# Shaping a minibinder for a PadR family regulator

The binder covers a mixed surface on its target, a PadR family transcriptional regulator from Actinomycetes: a helical patch of glycines, leucines and tyrosines, beside strands and a loop that present tryptophan, proline and basic side chains.

Target sequence: MDETEWSSGWLRAVLPLVSLSILARGEAHGYVILRTLGSLGFGSVKGGTLYPFLARQQELGLVDHRWEIDSPGPARKVFWLTDRGRREFERLASEWRRLNTTVASALSHPTSEMEKK

Starting binder, 72 residues: SEKEEARKFLLQLVDYLYEDGLEEMYEIVSRELGRPVSTPEELRAAVENLPNRDEIDFIFFDLEELYYESQQ

Here is the predicted structure of the unmutated complex.
């Protein structure tokens, strides 16, 4: 098992937040999003997962796209957050910070307190 | 339409891959469609017959990745 790989349950839970966080920094081509996910330890996310996920975000009105045709080579699909997408990203980020704190607290509590009942 | 725009740009990308001799595109499309596609005529026909934008976008992404990596 690759030490940088996360279990599929964790990946599915955080993919919306992490993918939206990439777009919160600016618009990006799909390939750039995929590479960035890999550099963050989500290398198991492949194109067959990313594009259907982006399509779902477009259906929800969180992400939009355009075709970029003003560069040499074939047209490229560029994605960005809509206003609704930015609000949802900020909401998810806030909730994740609270969840992360809660889990960290739970992991540090002594089990002897649970046994006292 | 968004579907027909996506189809147009996928056909364009296929032309770039063909001009560059990137024959891996046939294996990629064959895998995605679950059937053999091995000639330029078969590939163009397959793209023309894709039924929805999601399938077009999925193939586009895989072929774009092939093209982009070939340019490095």
């Amino acid at each position: 098992m690759d030490e940088t790989e996360w279990s599929s349950g964790w990946l599915r839970a955080v993919l919306p937040l992490v993918s939206l966080s990439i777009l919160a920094r600016g618009e990006a081509h799909g390939y750039v999003i995929l590479r960035t996910l890999g550099s963050l330890g989500f290398g198991s996310v492949k194109g067959g997962t990313l594009y259907p996920f982006l399509a779902r975000q477009q259906e929800l009105g969180l992400v939009d796209h355009r075709w970029e045709i003003d560069s040499p080579g074939p047209a490229r699909k560029v994605f960005w957050l809509t206003d609704r997408g930015r609000r949802e990203f900020e909401r998810l980020a806030s909730e994740w910070r609270r969840l992360n704190t809660t889990v960290a607290s739970a992991l540090s509590h002594p089990t002897s307190e649970m046994e006292k009942k | 339409s968004e579907k027909e725009e996506a189809r147009k740009f996928l056909l364009q990308l296929v032309d770039y891959l063909y001009e560059d001799g990137l024959e891996e595109m046939y294996e990629i499309v064959s895998r995605e469609l679950g059937r053999p596609v091995s000639t330029p005529e078969e590939l163009r026909a397959a793209v023309e017959n894709l039924p929805n934008r999601d399938e077009i976008d999925f193939i586009f992404f895989d072929l774009e990745e092939l093209y982009y990596e070939s340019q490095q």

The binder meets this surface with helices 1 and 4. All structures and binding effects described here are computed, and none is measured in a laboratory. Each variant makes substitutions in the best binder so far, called the incumbent, and they carry forward only if the variant replaces it.

## 1. Asp57→Pro

Q: Asp57, in binder helix 4, forms a salt bridge with target Lys77. What does proline do here?

A: The variant ranks far lower than the starting design, and the model cannot place it confidently. Proline removes the charge and tends to disrupt helices; either could be responsible.

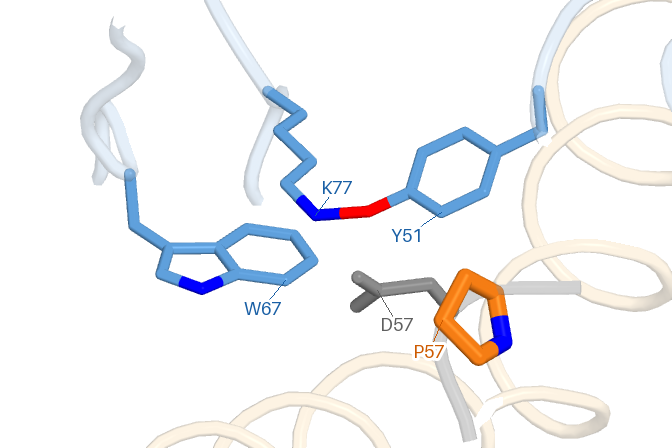
Asp57→Pro near target Tyr51, Trp67 and Lys77, with the old side chain gray, the new one orange and target residues blue. Only one of the repeated predictions is pictured each time, with dashes for its possible hydrogen bonds; the text counts only contacts that most of the models share.

## 2. Lys8→Arg, Glu24→Gln, Asp57→Ala

Q: Lys8 (helix 1) and Glu24 (helix 2) have no lasting target contact, while Asp57 pairs with target Lys77. What if all three change?

A: Predicted affinity decreases sharply, with no reliable binding arrangement. The lost salt bridge is a plausible cause, though this variant does not isolate it.

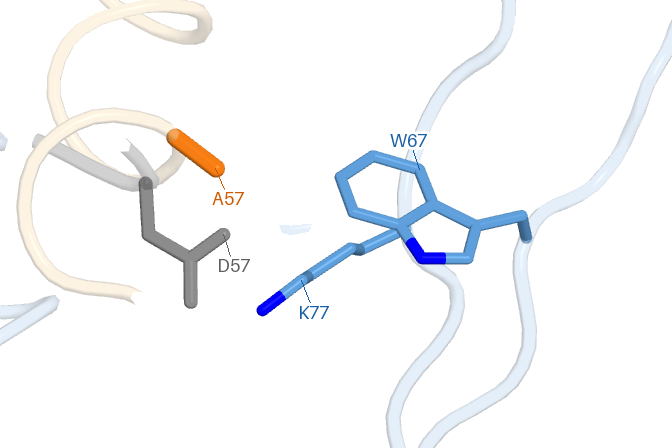
Asp57→Ala beside target Trp67 and Lys77.

## 3. Arg53→Glu

Q: Arg53, in helix 4, sits close to the likewise positive target Lys77. How does reversing its charge fare?

A: It comes out ahead in the prediction and becomes the incumbent. Glu53 forms a salt bridge with target Lys77, and relief of repulsion probably helps. Elsewhere, binder Glu2 and Asp62 gain hydrogen bonds to target His65 and the Gly48 backbone, respectively.

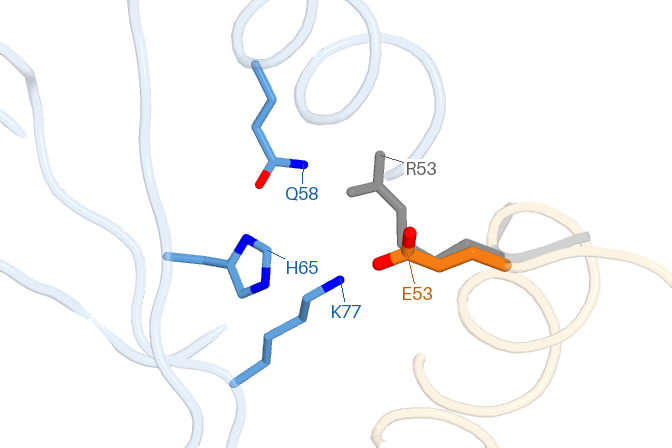
Arg53→Glu with target Gln58, His65 and Lys77.

## 4. Glu65→Asp

Q: Glu65, in helix 4, rests against target Tyr31 and Leu34. Does a shorter acid make a difference?

A: The substitution is predicted to impair binding. Asp65 keeps target Leu34, but both it and binder Glu69 lose their packing against target Tyr31. With charge unchanged, reach seems to matter.

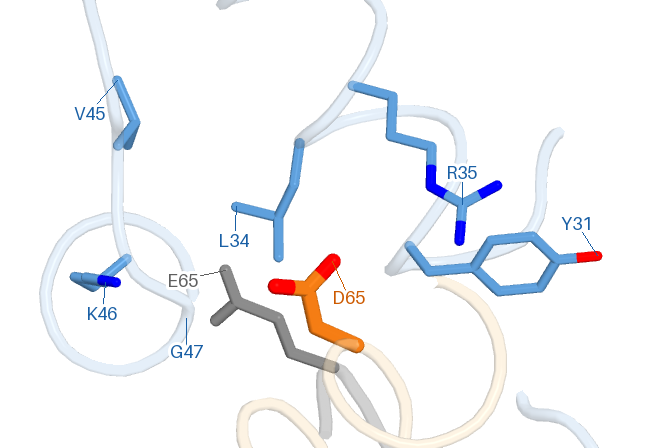
Glu65→Asp near target Tyr31, Leu34 and Lys46.

## 5. Phe9→Thr, Leu13→Phe, Asp62→Asn

Q: In helix 1, Phe9 touches target Trp67, Ile69 and Ala75, and Leu13 touches target Pro74. Asp62, in helix 4, hydrogen-bonds to the target's Gly48 backbone. What follows from replacing them together?

A: The variant is far less likely to bind, by the model, and has no dependable placement. Reshaping helix 1 may spoil its fit, but no single substitution can be blamed.

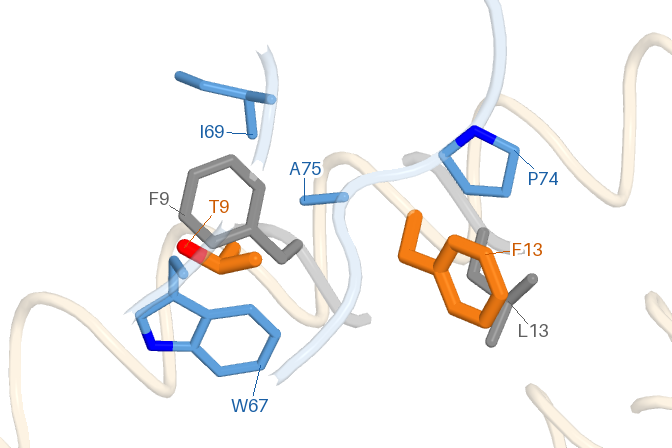
Phe9→Thr and Leu13→Phe with target Trp67, Ile69, Pro74 and Ala75.

## 6. Tyr16→Leu, Tyr67→Asp, Glu69→Trp

Q: Binder Tyr16 and Tyr67 both lean on target Pro74, with Tyr16 also covering target Gly73. Binder Glu69 hydrogen-bonds to target Tyr31. How does this trio of substitutions rank?

A: It falls far behind in the prediction, and its position on the target is uncertain. Removing both rings from the target proline may be costly, although the bulky new tryptophan could also contribute.

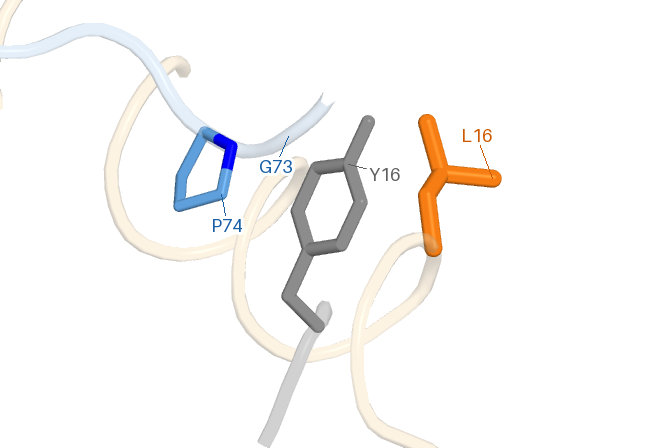
Tyr16→Leu, overlaid on the incumbent's pose, beside target Gly73 and Pro74.

## 7. Asp62→Met

Q: Asp62 hydrogen-bonds to the backbone of target Gly48. What happens with a flexible, nonpolar side chain?

A: Predicted affinity increases, making this the incumbent. Met62 lies against target Gly47, whose lack of a side chain may let methionine settle close. The gain comes despite binder Glu53 losing its salt bridge and binder Glu2 its bond to target His65.

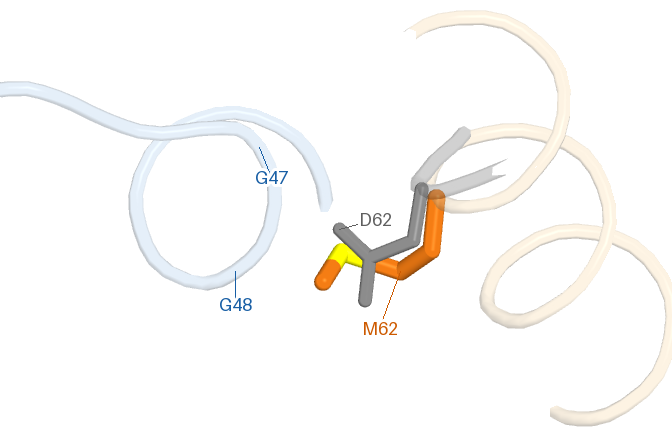
Asp62→Met beside target Gly47 and Gly48.

## 8. Glu5→Gln, Phe9→Ala, Gln12→Asn

Q: Along helix 1, Glu5 touches target Trp67, and Phe9 covers target Trp67, Ile69 and Ala75. Gln12 meets target Pro74 and bonds to the target's Ala75 backbone. What comes of neutralizing the first and shrinking the others?

A: The variant ranks higher, and all three substitutions carry forward. Gln5 and Ala9 still touch target Trp67, and Asn12 keeps the backbone bond. Binder Ala6 now reaches that tryptophan too, while binder Glu2 hydrogen-bonds to it and to target His65. Smaller side chains may seat the helix closer, though the credit belongs to the set.

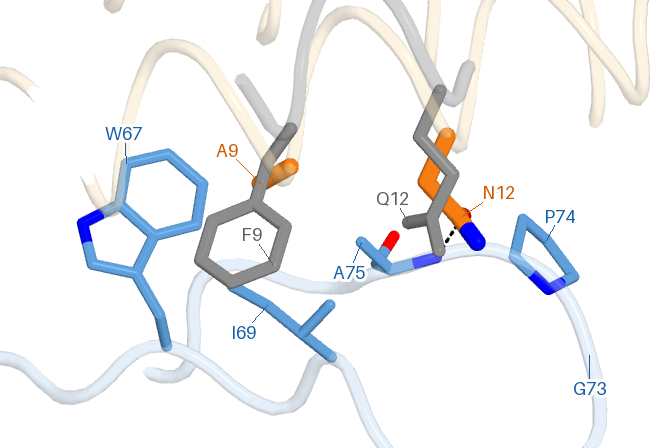
Phe9→Ala and Gln12→Asn with target Trp67, Ile69, Pro74 and Ala75.

## 9. Tyr68→Val

Q: Tyr68, in helix 4, lies against target His29 and Tyr31. How does valine compare?

A: It comes out behind in the prediction. Val68 reaches only target Tyr31, and binder Glu64 loses its hydrogen bond to target His29. Valine is probably too short to span both rings.

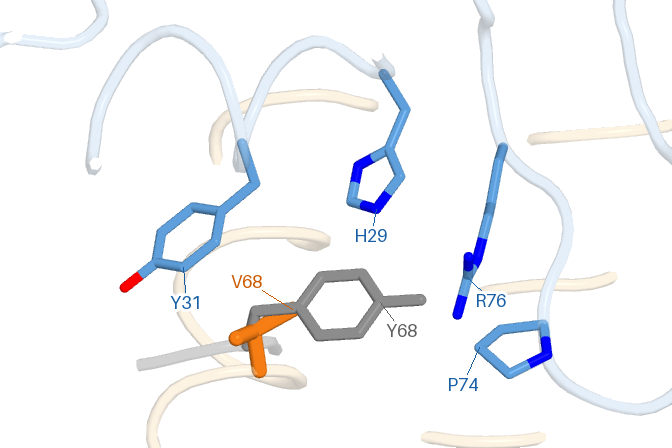
Tyr68→Val near target His29 and Tyr31.

## 10. Ala9→Leu

Q: Ala9 contacts target Trp67 and Ile69. What does more hydrophobic bulk do?

A: Predicted affinity decreases. Leu9 adds contact with target Ala75, but binder Glu2 loses its hydrogen bonds and binder Ala6 leaves target Trp67. The larger side chain may prop the start of helix 1 away.

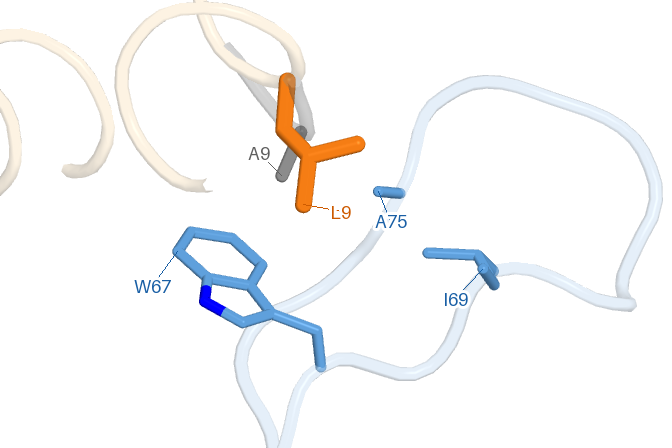
Ala9→Leu with target Trp67, Ile69 and Ala75.

## 11. Lys8→Arg

Q: In the incumbent, Lys8 touches target Ile69. What does arginine do on its own?

A: The ranking is essentially unchanged, so the incumbent stays. Arg8 keeps that contact and adds a salt bridge to target Asp70, perhaps too exposed to water to contribute much.

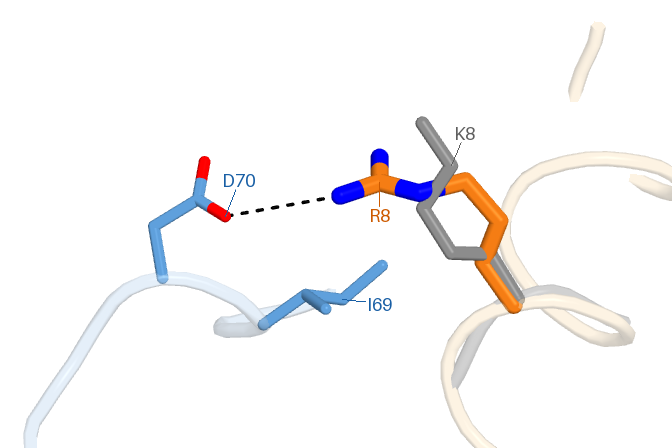
Lys8→Arg beside target Ile69 and Asp70.

## 12. Gln5→Leu, Asp54→Met, Phe61→Tyr

Q: Gln5 touches target Trp67, and Asp54 lies near the similarly charged target Glu59. Phe61, in helix 4, nestles among target Gly30, Leu34, Gly47, Leu50, Tyr51, Leu54 and Phe79. How do these substitutions fare together?

A: They are predicted to impair binding. Leu5 keeps the tryptophan contact, and Met54 has no consistent partner. Tyr61 loses the target's glycines and leucines and hydrogen-bonds to target Lys77. Its hydroxyl may suit that nonpolar pocket poorly, though its effect is not isolated.

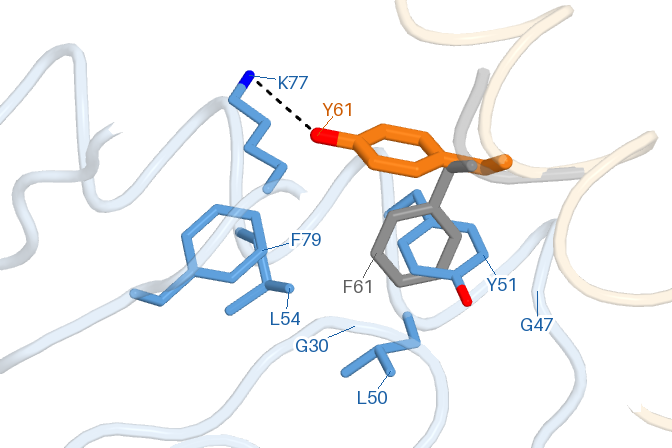
Phe61→Tyr with target Leu50, Tyr51, Leu54, Lys77 and Phe79.

## 13. Glu69→Arg

Q: Glu69, late in helix 4, rests on target Tyr31. Does reversing its charge matter?

A: The prediction is about level, and the incumbent is kept. Arg69 rests on the same ring, suggesting that either long side chain can supply this contact.

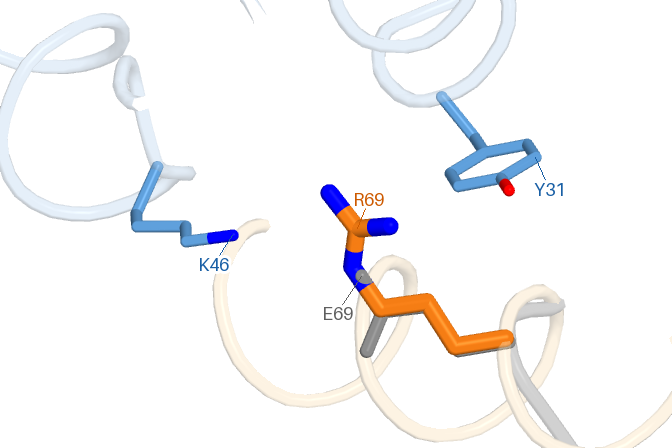
Glu69→Arg near target Tyr31 and Lys46.

## 14. Phe60→Met

Q: Phe60, in helix 4, contacts target Trp67, Ala75 and Arg76. What if a flexible chain replaces the ring?

A: The variant ranks lower. Met60 retains only target Trp67, so the broad ring appears better at spanning strand and loop.

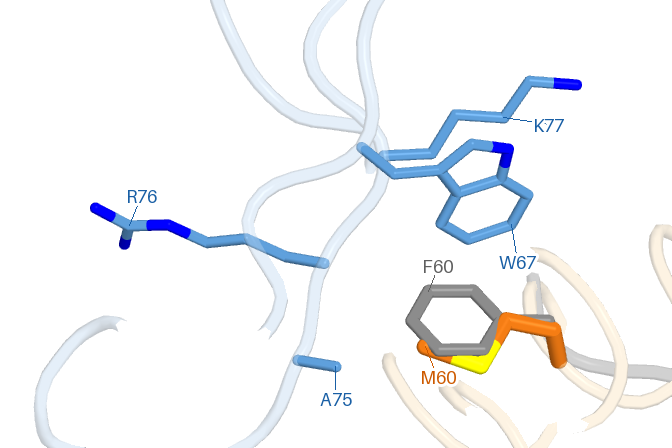
Phe60→Met with target Trp67, Ala75 and Arg76.

## 15. Asn12→Tyr

Q: Asn12 touches target Ala75 and hydrogen-bonds to its backbone. How does an aromatic residue do here?

A: By the model, the variant is less likely to bind. Tyr12 lies against target Pro74 instead, which apparently does not repay the lost bond.

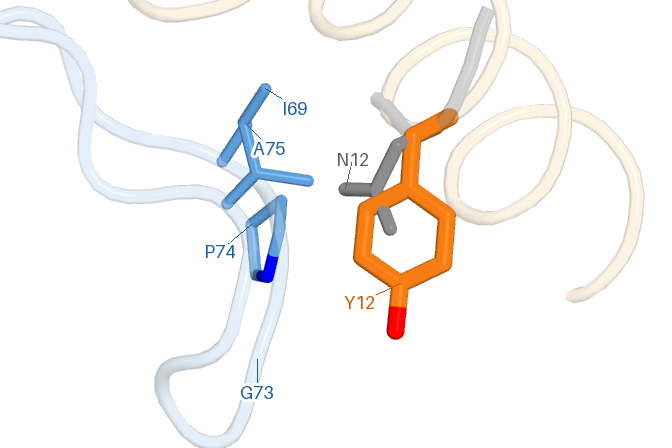
Asn12→Tyr near target Pro74 and Ala75.

## 16. Glu2→Asp, Asn12→Ser, Tyr68→Gln

Q: Glu2 bonds to target His65 and Trp67, Asn12 bonds to target Ala75, and Tyr68 spans target His29 and Tyr31. What if each becomes smaller?

A: Predicted affinity decreases. Asp2 keeps only target His65, Ser12 merely grazes target Ala75, and Gln68 keeps only target Tyr31. Lost reach at any of these positions could explain it.

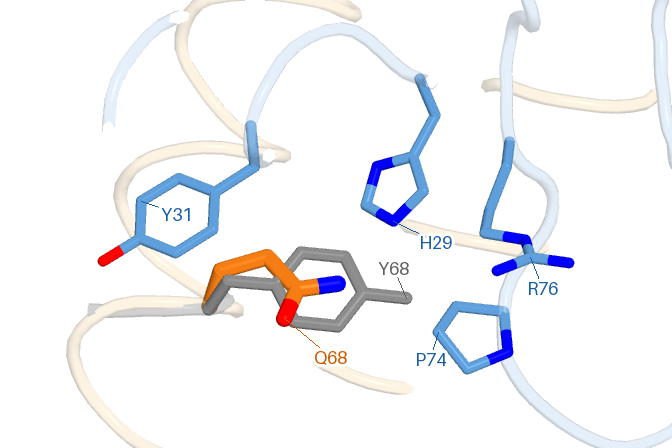
Tyr68→Gln beside target His29 and Tyr31.

## 17. Gln5→Leu, Asn12→Met, Asp57→Phe

Q: Gln5 meets target Trp67, Asn12 bonds to target Ala75, and Asp57 touches target Tyr51 while pairing with target Lys77. What if all three turn hydrophobic?

A: The variant ranks far lower. Leu5 and Met12 reach target Ile69, and Phe57 contacts target Tyr51, Trp67, Lys77 and Phe79. The added packing probably cannot replace the salt bridge and backbone hydrogen bond.

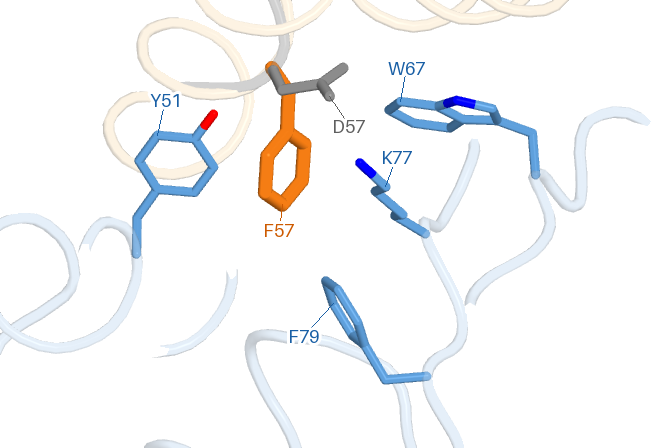
Asp57→Phe with target Tyr51, Trp67, Lys77 and Phe79.

## 18. Glu64→Leu

Q: Glu64, in helix 4, hydrogen-bonds to target His29 and the backbone of target Tyr31. How does leucine fare?

A: It comes out behind in the prediction. Leu64 only brushes target Tyr31 and Ala75, and its side chain's inability to accept hydrogen bonds is the likely reason.

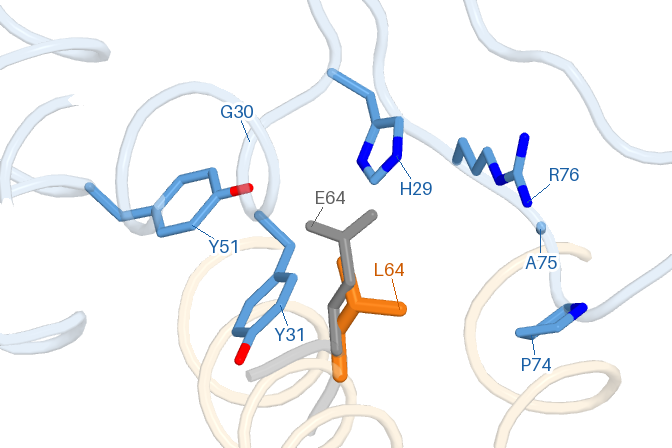
Glu64→Leu near target His29, Tyr31 and Ala75.

## The resulting design

Variant 8 is the overall best, ranking far above the start with a confidently predicted interface. It carries Glu5→Gln, Phe9→Ala, Gln12→Asn, Arg53→Glu and Asp62→Met.

Final binder: SEKEQARKALLNLVDYLYEDGLEEMYEIVSRELGRPVSTPEELRAAVENLPNEDEIDFIFFMLEELYYESQQ

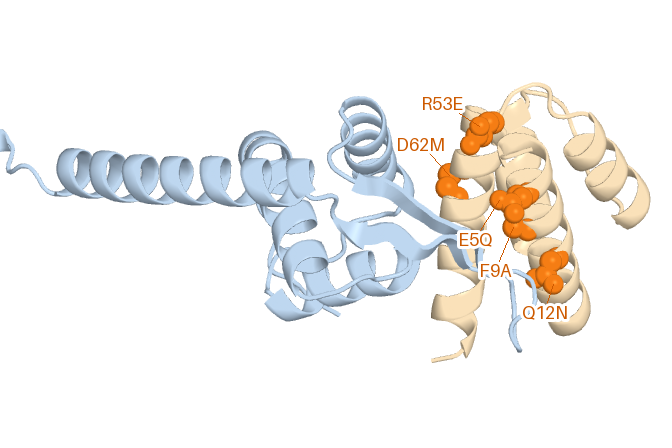
The whole complex, with the target pale blue, the binder pale orange and side chains that differ from the start as orange spheres.

## What this target wants

On binder helix 4, the predictions favor aromatic packing: Phe61 in the target's leucine-lined pocket, Phe60 across target Trp67, Ala75 and Arg76, and Tyr68 against target His29 and Tyr31. They also favor well-placed acids, with Asp57 pairing with target Lys77, Glu64 accepting hydrogen bonds and Glu65 keeping its length. Every variant replacing Asp57 ranks far lower, although each involves proline or additional substitutions. Glutamate is preferred to arginine at binder position 53, and methionine to aspartate at 62, though neither keeps a steady contact in the final complex.

On helix 1, the predictions favor a small Ala9 against target Trp67, with Glu2 and Asn12 supplying hydrogen bonds. Binder Tyr16 and Tyr67 seem worth keeping around target Pro74, though they are only changed together. Binder positions 8 and 69 accept arginine without predicted gain.

The predictions argue against positive charge near target Lys77, proline within helix 4, extra bulk at binder positions 9 and 12, and trading the polar contacts of binder positions 12, 57 and 64 for hydrophobic ones.